Mutations in a helical minibinder against a RiboL-PSP-HEPN domain protein

The starting design is an 88-residue helical minibinder modelled against a RiboL-PSP-HEPN domain-containing protein from Rhizobium loti. All structures and changes in binding described here are computed, not measured.

Target sequence: MEQDISLFILAAAKFEFFLVNRDIRFAHVTNVRGIRAVTGVNWSVIAVDVENRFPFASFDFAGRGILIFKETVPQYLTVAWGGALKWDSDNVPIDSWDRLLARSYAQLRNNVAHGNKHQMPAPFTYQRTLEFLPAGHALMDFVATQVFDEADWNTPIFN

Starting design: HRRRRRRRRDLYEFLNFFQKLLDNFAKLFDKYYPPSGKNYEAQLNYLFQALYMFFRSAFKDSYDDDDEDEVDEVLDEFMKEFYKLFRR

Predicted complex (target, then binder):
Amino acid sequence: MEQDISLFILAAAKFEFFLVNRDIRFAHVTNVRGIRAVTGVNWSVIAVDVENRFPFASFDFAGRGILIFKETVPQYLTVAWGGALKWDSDNVPIDSWDRLLARSYAQLRNNVAHGNKHQMPAPFTYQRTLEFLPAGHALMDFVATQVFDEADWNTPIFN
Amino acid sequence: HRRRRRRRRDLYEFLNFFQKLLDNFAKLFDKYYPPSGKNYEAQLNYLFQALYMFFRSAFKDSYDDDDEDEVDEVLDEFMKEFYKLFRR
Repeated sequence: MEQDISLFILAAAKFEFFLVNRDIRFAHVTNVRGIRAVTGVNWSVIAVDVENRFPFASFDFAGRGILIFKETVPQYLTVAWGGALKWDSDNVPIDSWDRLLARSYAQLRNNVAHGNKHQMPAPFTYQRTLEFLPAGHALMDFVATQVFDEADWNTPIFN
Repeated sequence: HRRRRRRRRDLYEFLNFFQKLLDNFAKLFDKYYPPSGKNYEAQLNYLFQALYMFFRSAFKDSYDDDDEDEVDEVLDEFMKEFYKLFRR
């Protein structure tokens, strides 16, 4: 588990940094103390490029090993009546690359980055985490190699 | 004020996760990024920036704007320890 989490974090960090270095359109940029800083990936802009090459409606999610991102609607922490915390979802299906990347993948990578396993509901058990991590690697590799033609995105950048 | 202290405590408890992560990174780096490589410092700086962006973006939505300096302080401390660990 911990080594698999570490490998995922390294891959995801390289993947996301590769994207923003490739095209500044793929970055969210904010003003930090007078400097325009890259603060994350703009998944909605990337999703347009993915859709143009690989339409979502006809994509073989199972054959690419990423079906779990389409089938699992992300949950987020909410406040119920009486102030209790619960995990819930917005009932909107994953029916576009924008939602798959910006909601489903982004939720996985945020949950992994936070290290908050004790706060996550049952779908992120050990068994489910094992299923999500390989799909995360497959998704990153698909996007980098098939959409953006970058075969060495996960290797050292400098000689 | 009291919210900031609770959030700072949560971030420092997160450092225990980061310490385990650093230990695993050390094992992985010996395998994939040997320090004898002539581009080691550049590769380390690249990974430093990538990891900083990855974690900062993950925590941005978890904390409001007035706590961003505290997140940045914790992440800066972590990344200093990361860089020291692999600097050769």

The design rests mainly on its first two helices. From helix 1, L21, F25, L28 and F29 cover a patch formed by target S6, L7, I9 and L10, while F14 and F17 meet target H114 and G115. Helix 2 runs along target A13, K14 and F17, sets F54 between target I9, A12, A13, E16, R109 and A113, and hydrogen bonds to target R109 and H114. Helix 3 adds only a salt bridge from D72 to target R33. Each trial mutates the binder and is compared with the parent sequence, the best design up to that point.

Trial 1. L28N replaces a helix 1 leucine that packs against target S6 and L7. The mutation is computed to be unfavorable. N28 finds no stable partner, and although binder Y32 now reaches target Q3 and L7, the hydrogen bond from binder N24 to target S6 and some neighboring packing disappear. A small polar amide is probably a poor cover for the target's leucine.

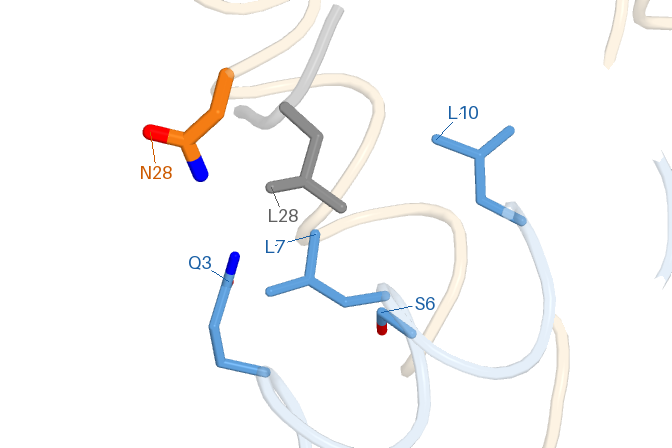
L28N beside target Q3, S6, L7 and L10, with the old side chain in gray, the new one in orange and target residues in blue. The close-ups each come from a single predicted structure, whose polar contacts are dashed; a bond that most other predictions lack is treated as absent in the text.

Trial 2. L47F puts an aromatic ring in helix 2, where leucine lies against target K14. The result is a predicted loss. F47 makes no lasting contact, and binder F29 and L51 part from target L10 and A13, respectively. Leucine seems to fit along the lysine's hydrocarbon stem in a way the larger, rigid ring cannot.

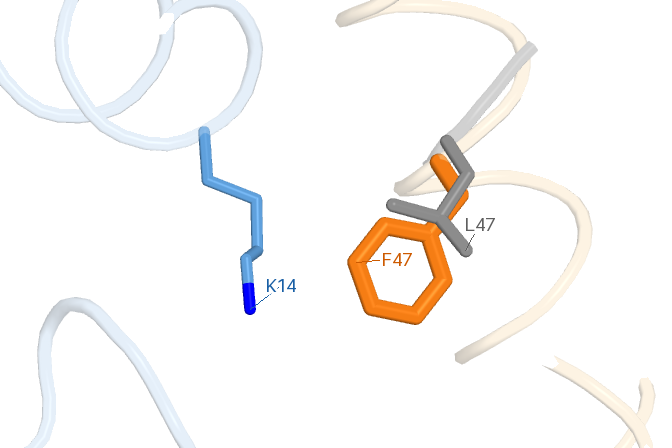
L47F with target K14.

Trial 3. Q43N+M53L alters two helix 2 residues: Q43 touches target P156, and M53 touches target E16, F17, V20 and V38. Together they are predicted to be neutral, and neither is retained. N43 packs with target P156 and F158 and hydrogen bonds to the backbone of I157 and F158, while L53 meets target F17, V38 and T39. Either both mutations matter little or their effects cancel.

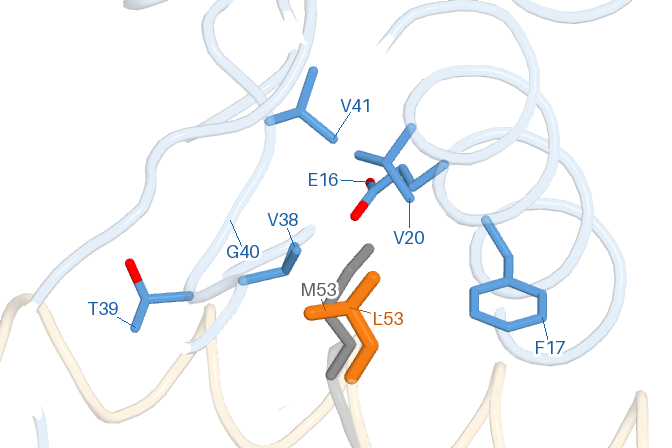
M53L with target E16, F17, V20 and V38 through V41.

Trial 4. D69E lengthens an acidic helix 3 residue that has no stable contact with the target. Predicted binding is essentially unchanged, so aspartate stays. E69 only grazes target R33, apparently too lightly to count.

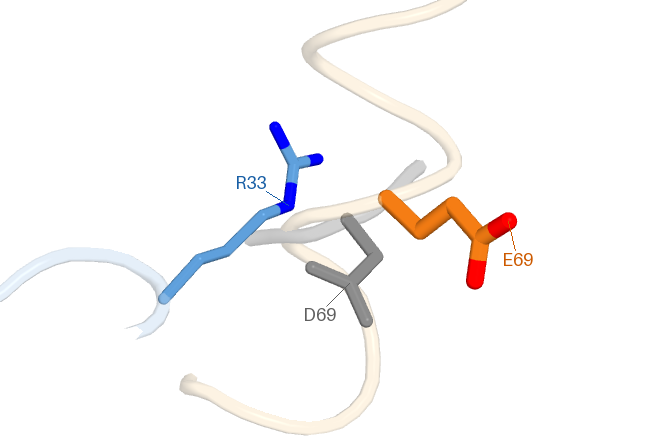
D69E with target R33.

Trial 5. A50L+F59L enlarges an alanine that sits against target A13 and F17 and shrinks a phenylalanine that rests on target H114. The pair ranks lower than the parent sequence. L50 adds target K14 to its contacts, but binder L47 loses that same lysine and binder Q49 loses target F17. L59 no longer holds H114. Crowding at position 50, loss of the ring at 59, or both could be responsible.

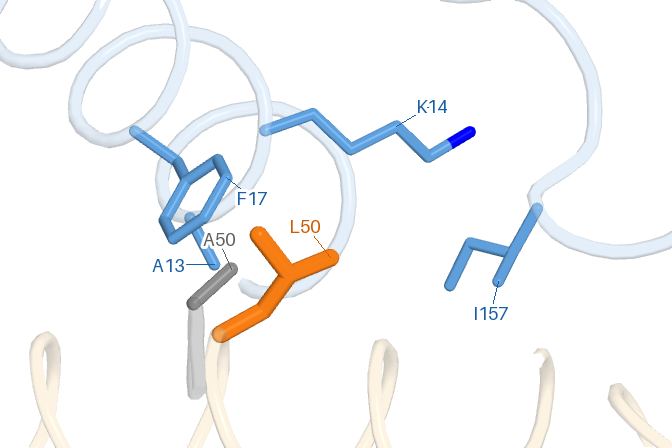
A50L with target A13, K14, F17 and I157.

Trial 6. F14I exchanges a helix 1 ring that packs against target H114 for a smaller, branched side chain. This is a predicted gain, and the variant becomes the parent sequence. I14 has no persistent target contact, and the only addition is a distant one, between binder Q43 and target I157. The contacts do not readily explain the gain.

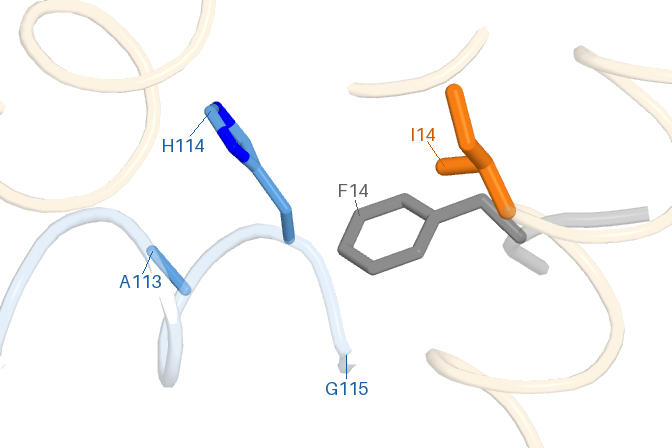
F14I with target A113, H114 and G115.

Trial 7. N24T+L47Q acts on both interface helices. In the current parent sequence, N24 hydrogen bonds to target S6 and the backbone of target M1, and L47 packs against target L10 and K14. The combination is predicted to be deleterious. T24 touches S6 but forms neither hydrogen bond, whereas Q47 keeps the leucine's partners and adds a hydrogen bond to the L10 backbone. The lost bonds at 24 or the cost of burying an amide at 47 may outweigh that addition; the two cannot be separated here.

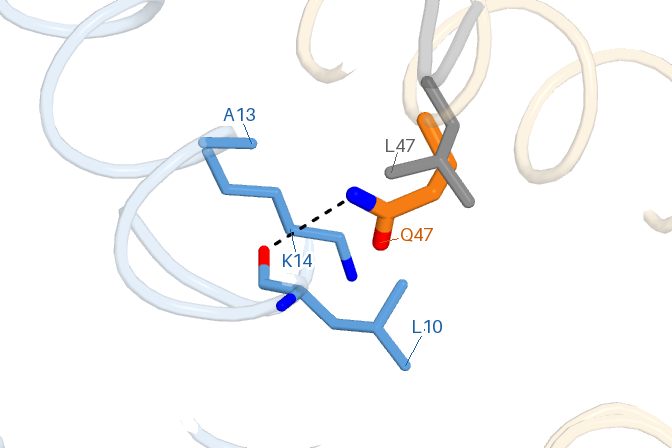
L47Q with target L10, A13 and K14.

Trial 8. A50I, made alone, places a branched side chain where alanine meets target A13 and F17. It is predicted to be harmful. Like leucine in trial 5, I50 reaches target K14 while binder L47 loses it, and the hydrogen bond from binder Y33 to K14 also breaks. New contacts from binder L28, Y32 and Y33 to target I157 and F158 do not make up the difference. The helices probably pass so closely here that extra bulk displaces the neighbors.

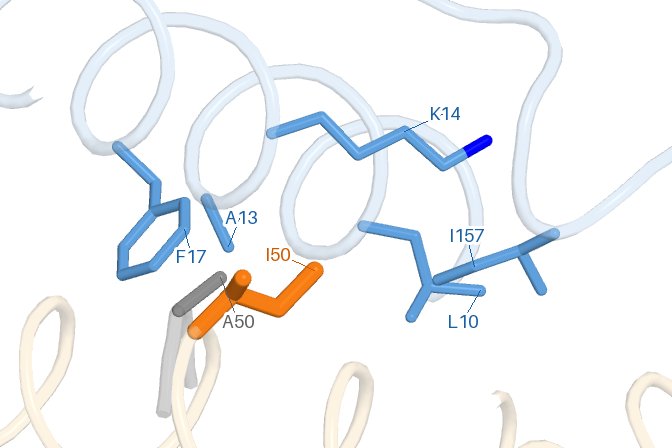
A50I with target L10, A13, K14, F17 and I157.

Trial 9. D69E is tried again, now in a parent sequence whose D69 forms a salt bridge with target R33. The variant ranks about level and is not adopted. E69 holds no stable contact, which suggests that this peripheral salt bridge is worth little.

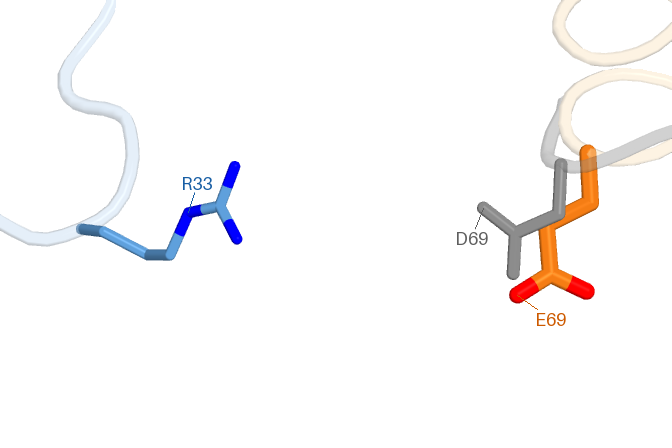
D69E with target R33.

Trial 10. L21D introduces a negative charge where leucine packs against target M1, S6 and I9. The predicted loss is large. D21 hydrogen bonds to S6 but gives up the leucine's packing, and the bond between binder Y33 and target K14 is also lost. A carboxylate is costly to strip of water and cannot cover I9 as a hydrocarbon does, so a hydrogen bond to serine is likely poor compensation.

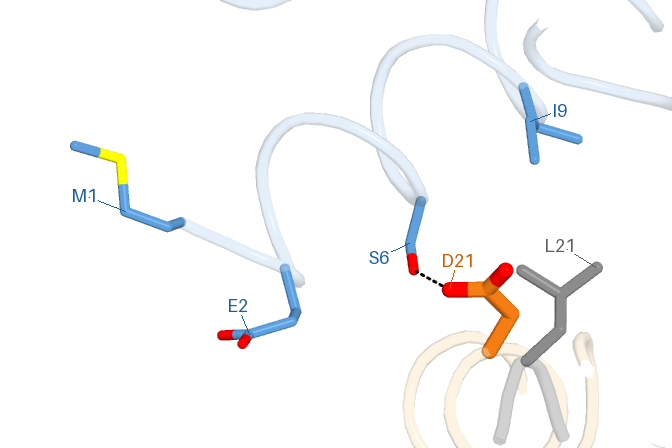
L21D with target M1, E2, S6 and I9.

Trial 11. D69S removes the charge from the aspartate that pairs with target R33. The mutation is predicted to be harmless but offers no advantage, and the parent sequence stands. S69 has no regular partner on the target. As in trial 9, the salt bridge appears dispensable, perhaps because water competes well for charges at the interface edge.

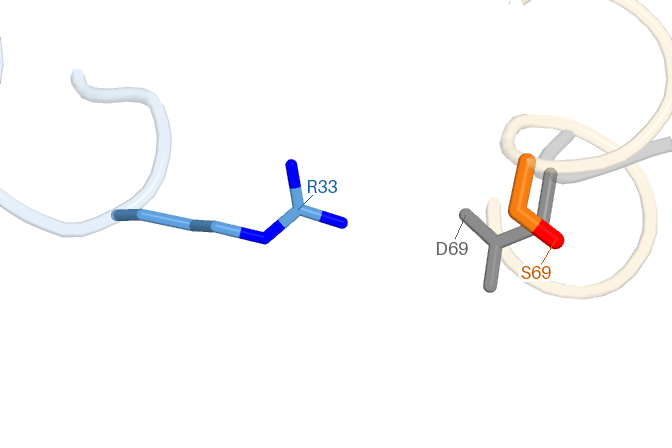
D69S with target R33.

Trial 12. M53L+E68M changes the methionine that touches target E16, F17, V20 and V38, along with a helix 3 glutamate that has no stable target contact. The pair is predicted to be beneficial, and both mutations enter the parent sequence. L53 packs with target V20, V38 and T39, leaving E16 and F17, while M68 stays clear of the target. A compact, less flexible leucine may suit this valine-rich spot, but neither mutation is tested alone, and an indirect effect of M68 remains possible.

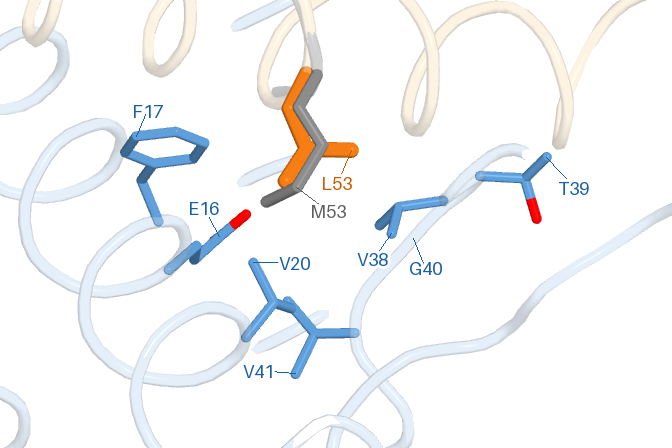
M53L with target E16, F17, V20 and V38 through V41.

Trial 13. F29V+A58I shrinks a phenylalanine that by now has no consistent target contact and enlarges an alanine that packs against target N110 and hydrogen bonds through its backbone to target H114. The variant ranks far lower. V29 remains out of contact, and I58 trades the alanine's interactions for packing with target A113. Binder F54 loses A113, and binder L21 shifts from target S6 and I9 to E2. Bulk at 58 may push the binder out of position, although the smaller residue at 29 could also weaken its internal packing.

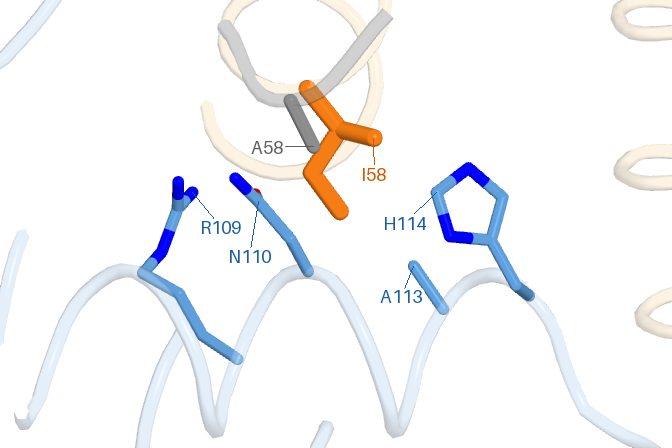
A58I with target R109, N110, A113 and H114.

Trial 14. Q43R substitutes a long, charged side chain for a glutamine that now lies against target P156 and F158. The change is computed to be unfavorable. R43 only brushes target P156 and I157, and a distant hydrogen bond from binder D61 to target N110 is lost. Arginine seems to nestle less well than glutamine against this nonpolar stretch near the target's C-terminus.

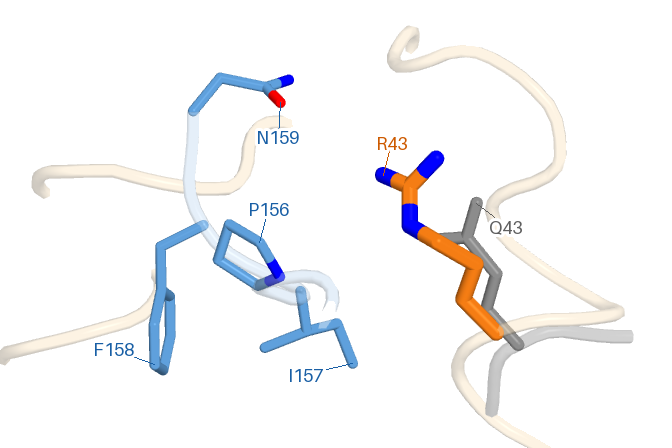
Q43R with target P156, I157, F158 and N159.

Trial 15. Q49N shortens a helix 2 amide that rests on target F17. The effect is predicted to be neutral, and glutamine is kept. N49 still packs against the ring, so either length apparently serves.

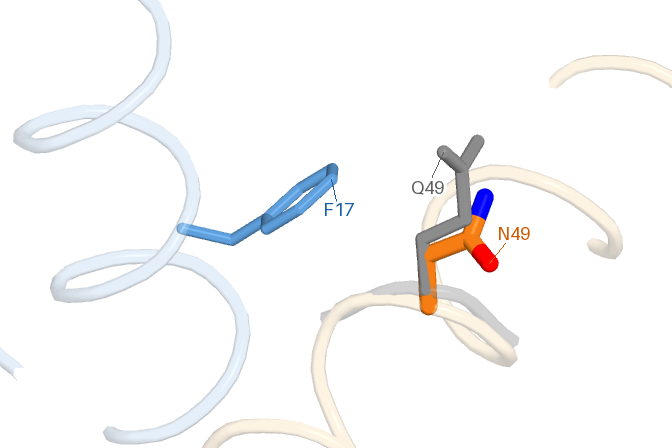
Q49N with target F17.

Trial 16. Q43N, this time alone, shortens the glutamine that touches target P156 and F158. A large predicted loss follows. N43 keeps P156 but loses F158, and the backbone hydrogen bonds of trial 3 do not recur. Together with Q43R, this suggests that glutamine has a suitable reach for the site. The neutral result of trial 3 might reflect compensation by M53L, though the parent sequences differ.

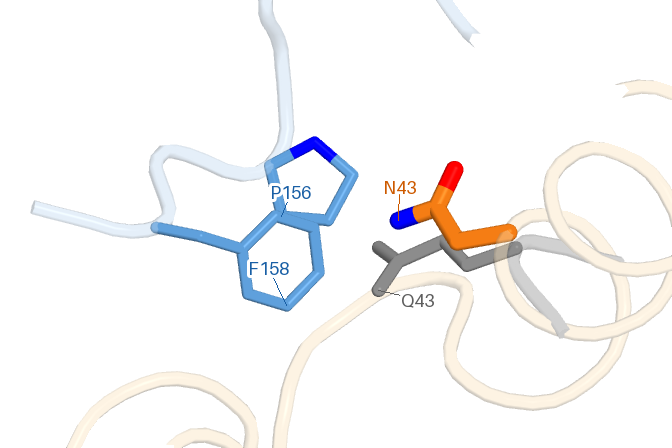
Q43N with target P156 and F158.

Trial 17. E73D shortens an acidic helix 3 residue with no lasting target contact. No appreciable change in binding is predicted, and the mutation is not carried forward. D73 likewise stays off the target, as expected for a conservative exchange outside the interface.

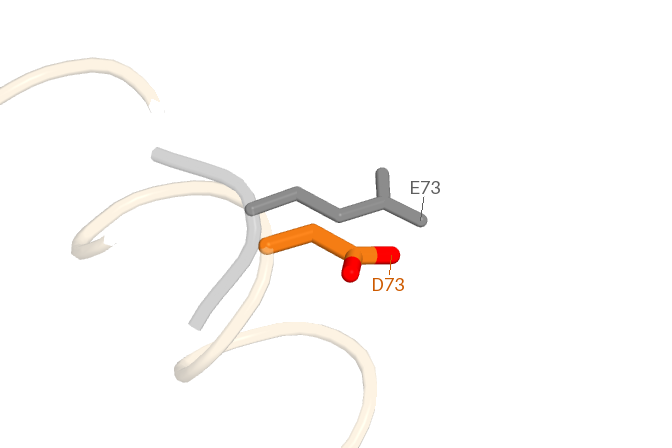
E73D, with no target residue near enough to be drawn.

The best design overall is that of trial 12, carrying F14I+M53L+E68M. It ranks far higher than the starting design, and its interface is predicted with confidence.

Final design: HRRRRRRRRDLYEILNFFQKLLDNFAKLFDKYYPPSGKNYEAQLNYLFQALYLFFRSAFKDSYDDDDMDEVDEVLDEFMKEFYKLFRR

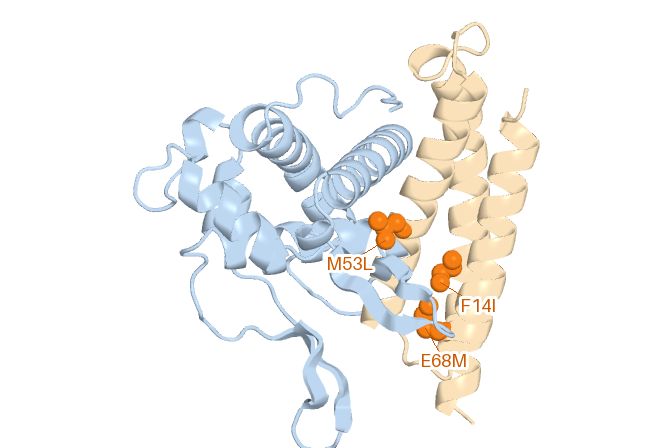
The final complex, with the target in pale blue, the binder in pale orange and side chains that differ from the start as orange spheres.

Against this target, the predictions favor nonpolar cover for the helical face running from S6 to F17. Leucine is preferred at binder positions 21, 28 and 47: aspartate at 21 brings a large predicted loss, and asparagine at 28 or phenylalanine at 47 also ranks lower. Binder position 50 favors a small residue opposite target A13 and F17. The same may hold at 58, beside target N110, although that position is changed only as part of a pair.

Toward the edges, the predictions favor glutamine at binder position 43 against target P156 and F158, and isoleucine over phenylalanine at 14. Leucine at 53, facing target V20, V38 and T39, is favored in combination with M68. Binder F54, which packs most extensively, and the hydrogen bonds from binder N24, Y33, S57 and S62 to target S6, K14, R109 and H114, respectively, appear in both the starting and final models and look worth preserving, though none is tested in isolation. Binder positions 49, 69 and 73 tolerate the substitutions tried. The main things to avoid are polar or charged groups on the nonpolar patch, extra bulk where the helices pass closely, and giving up good packing for an added hydrogen bond.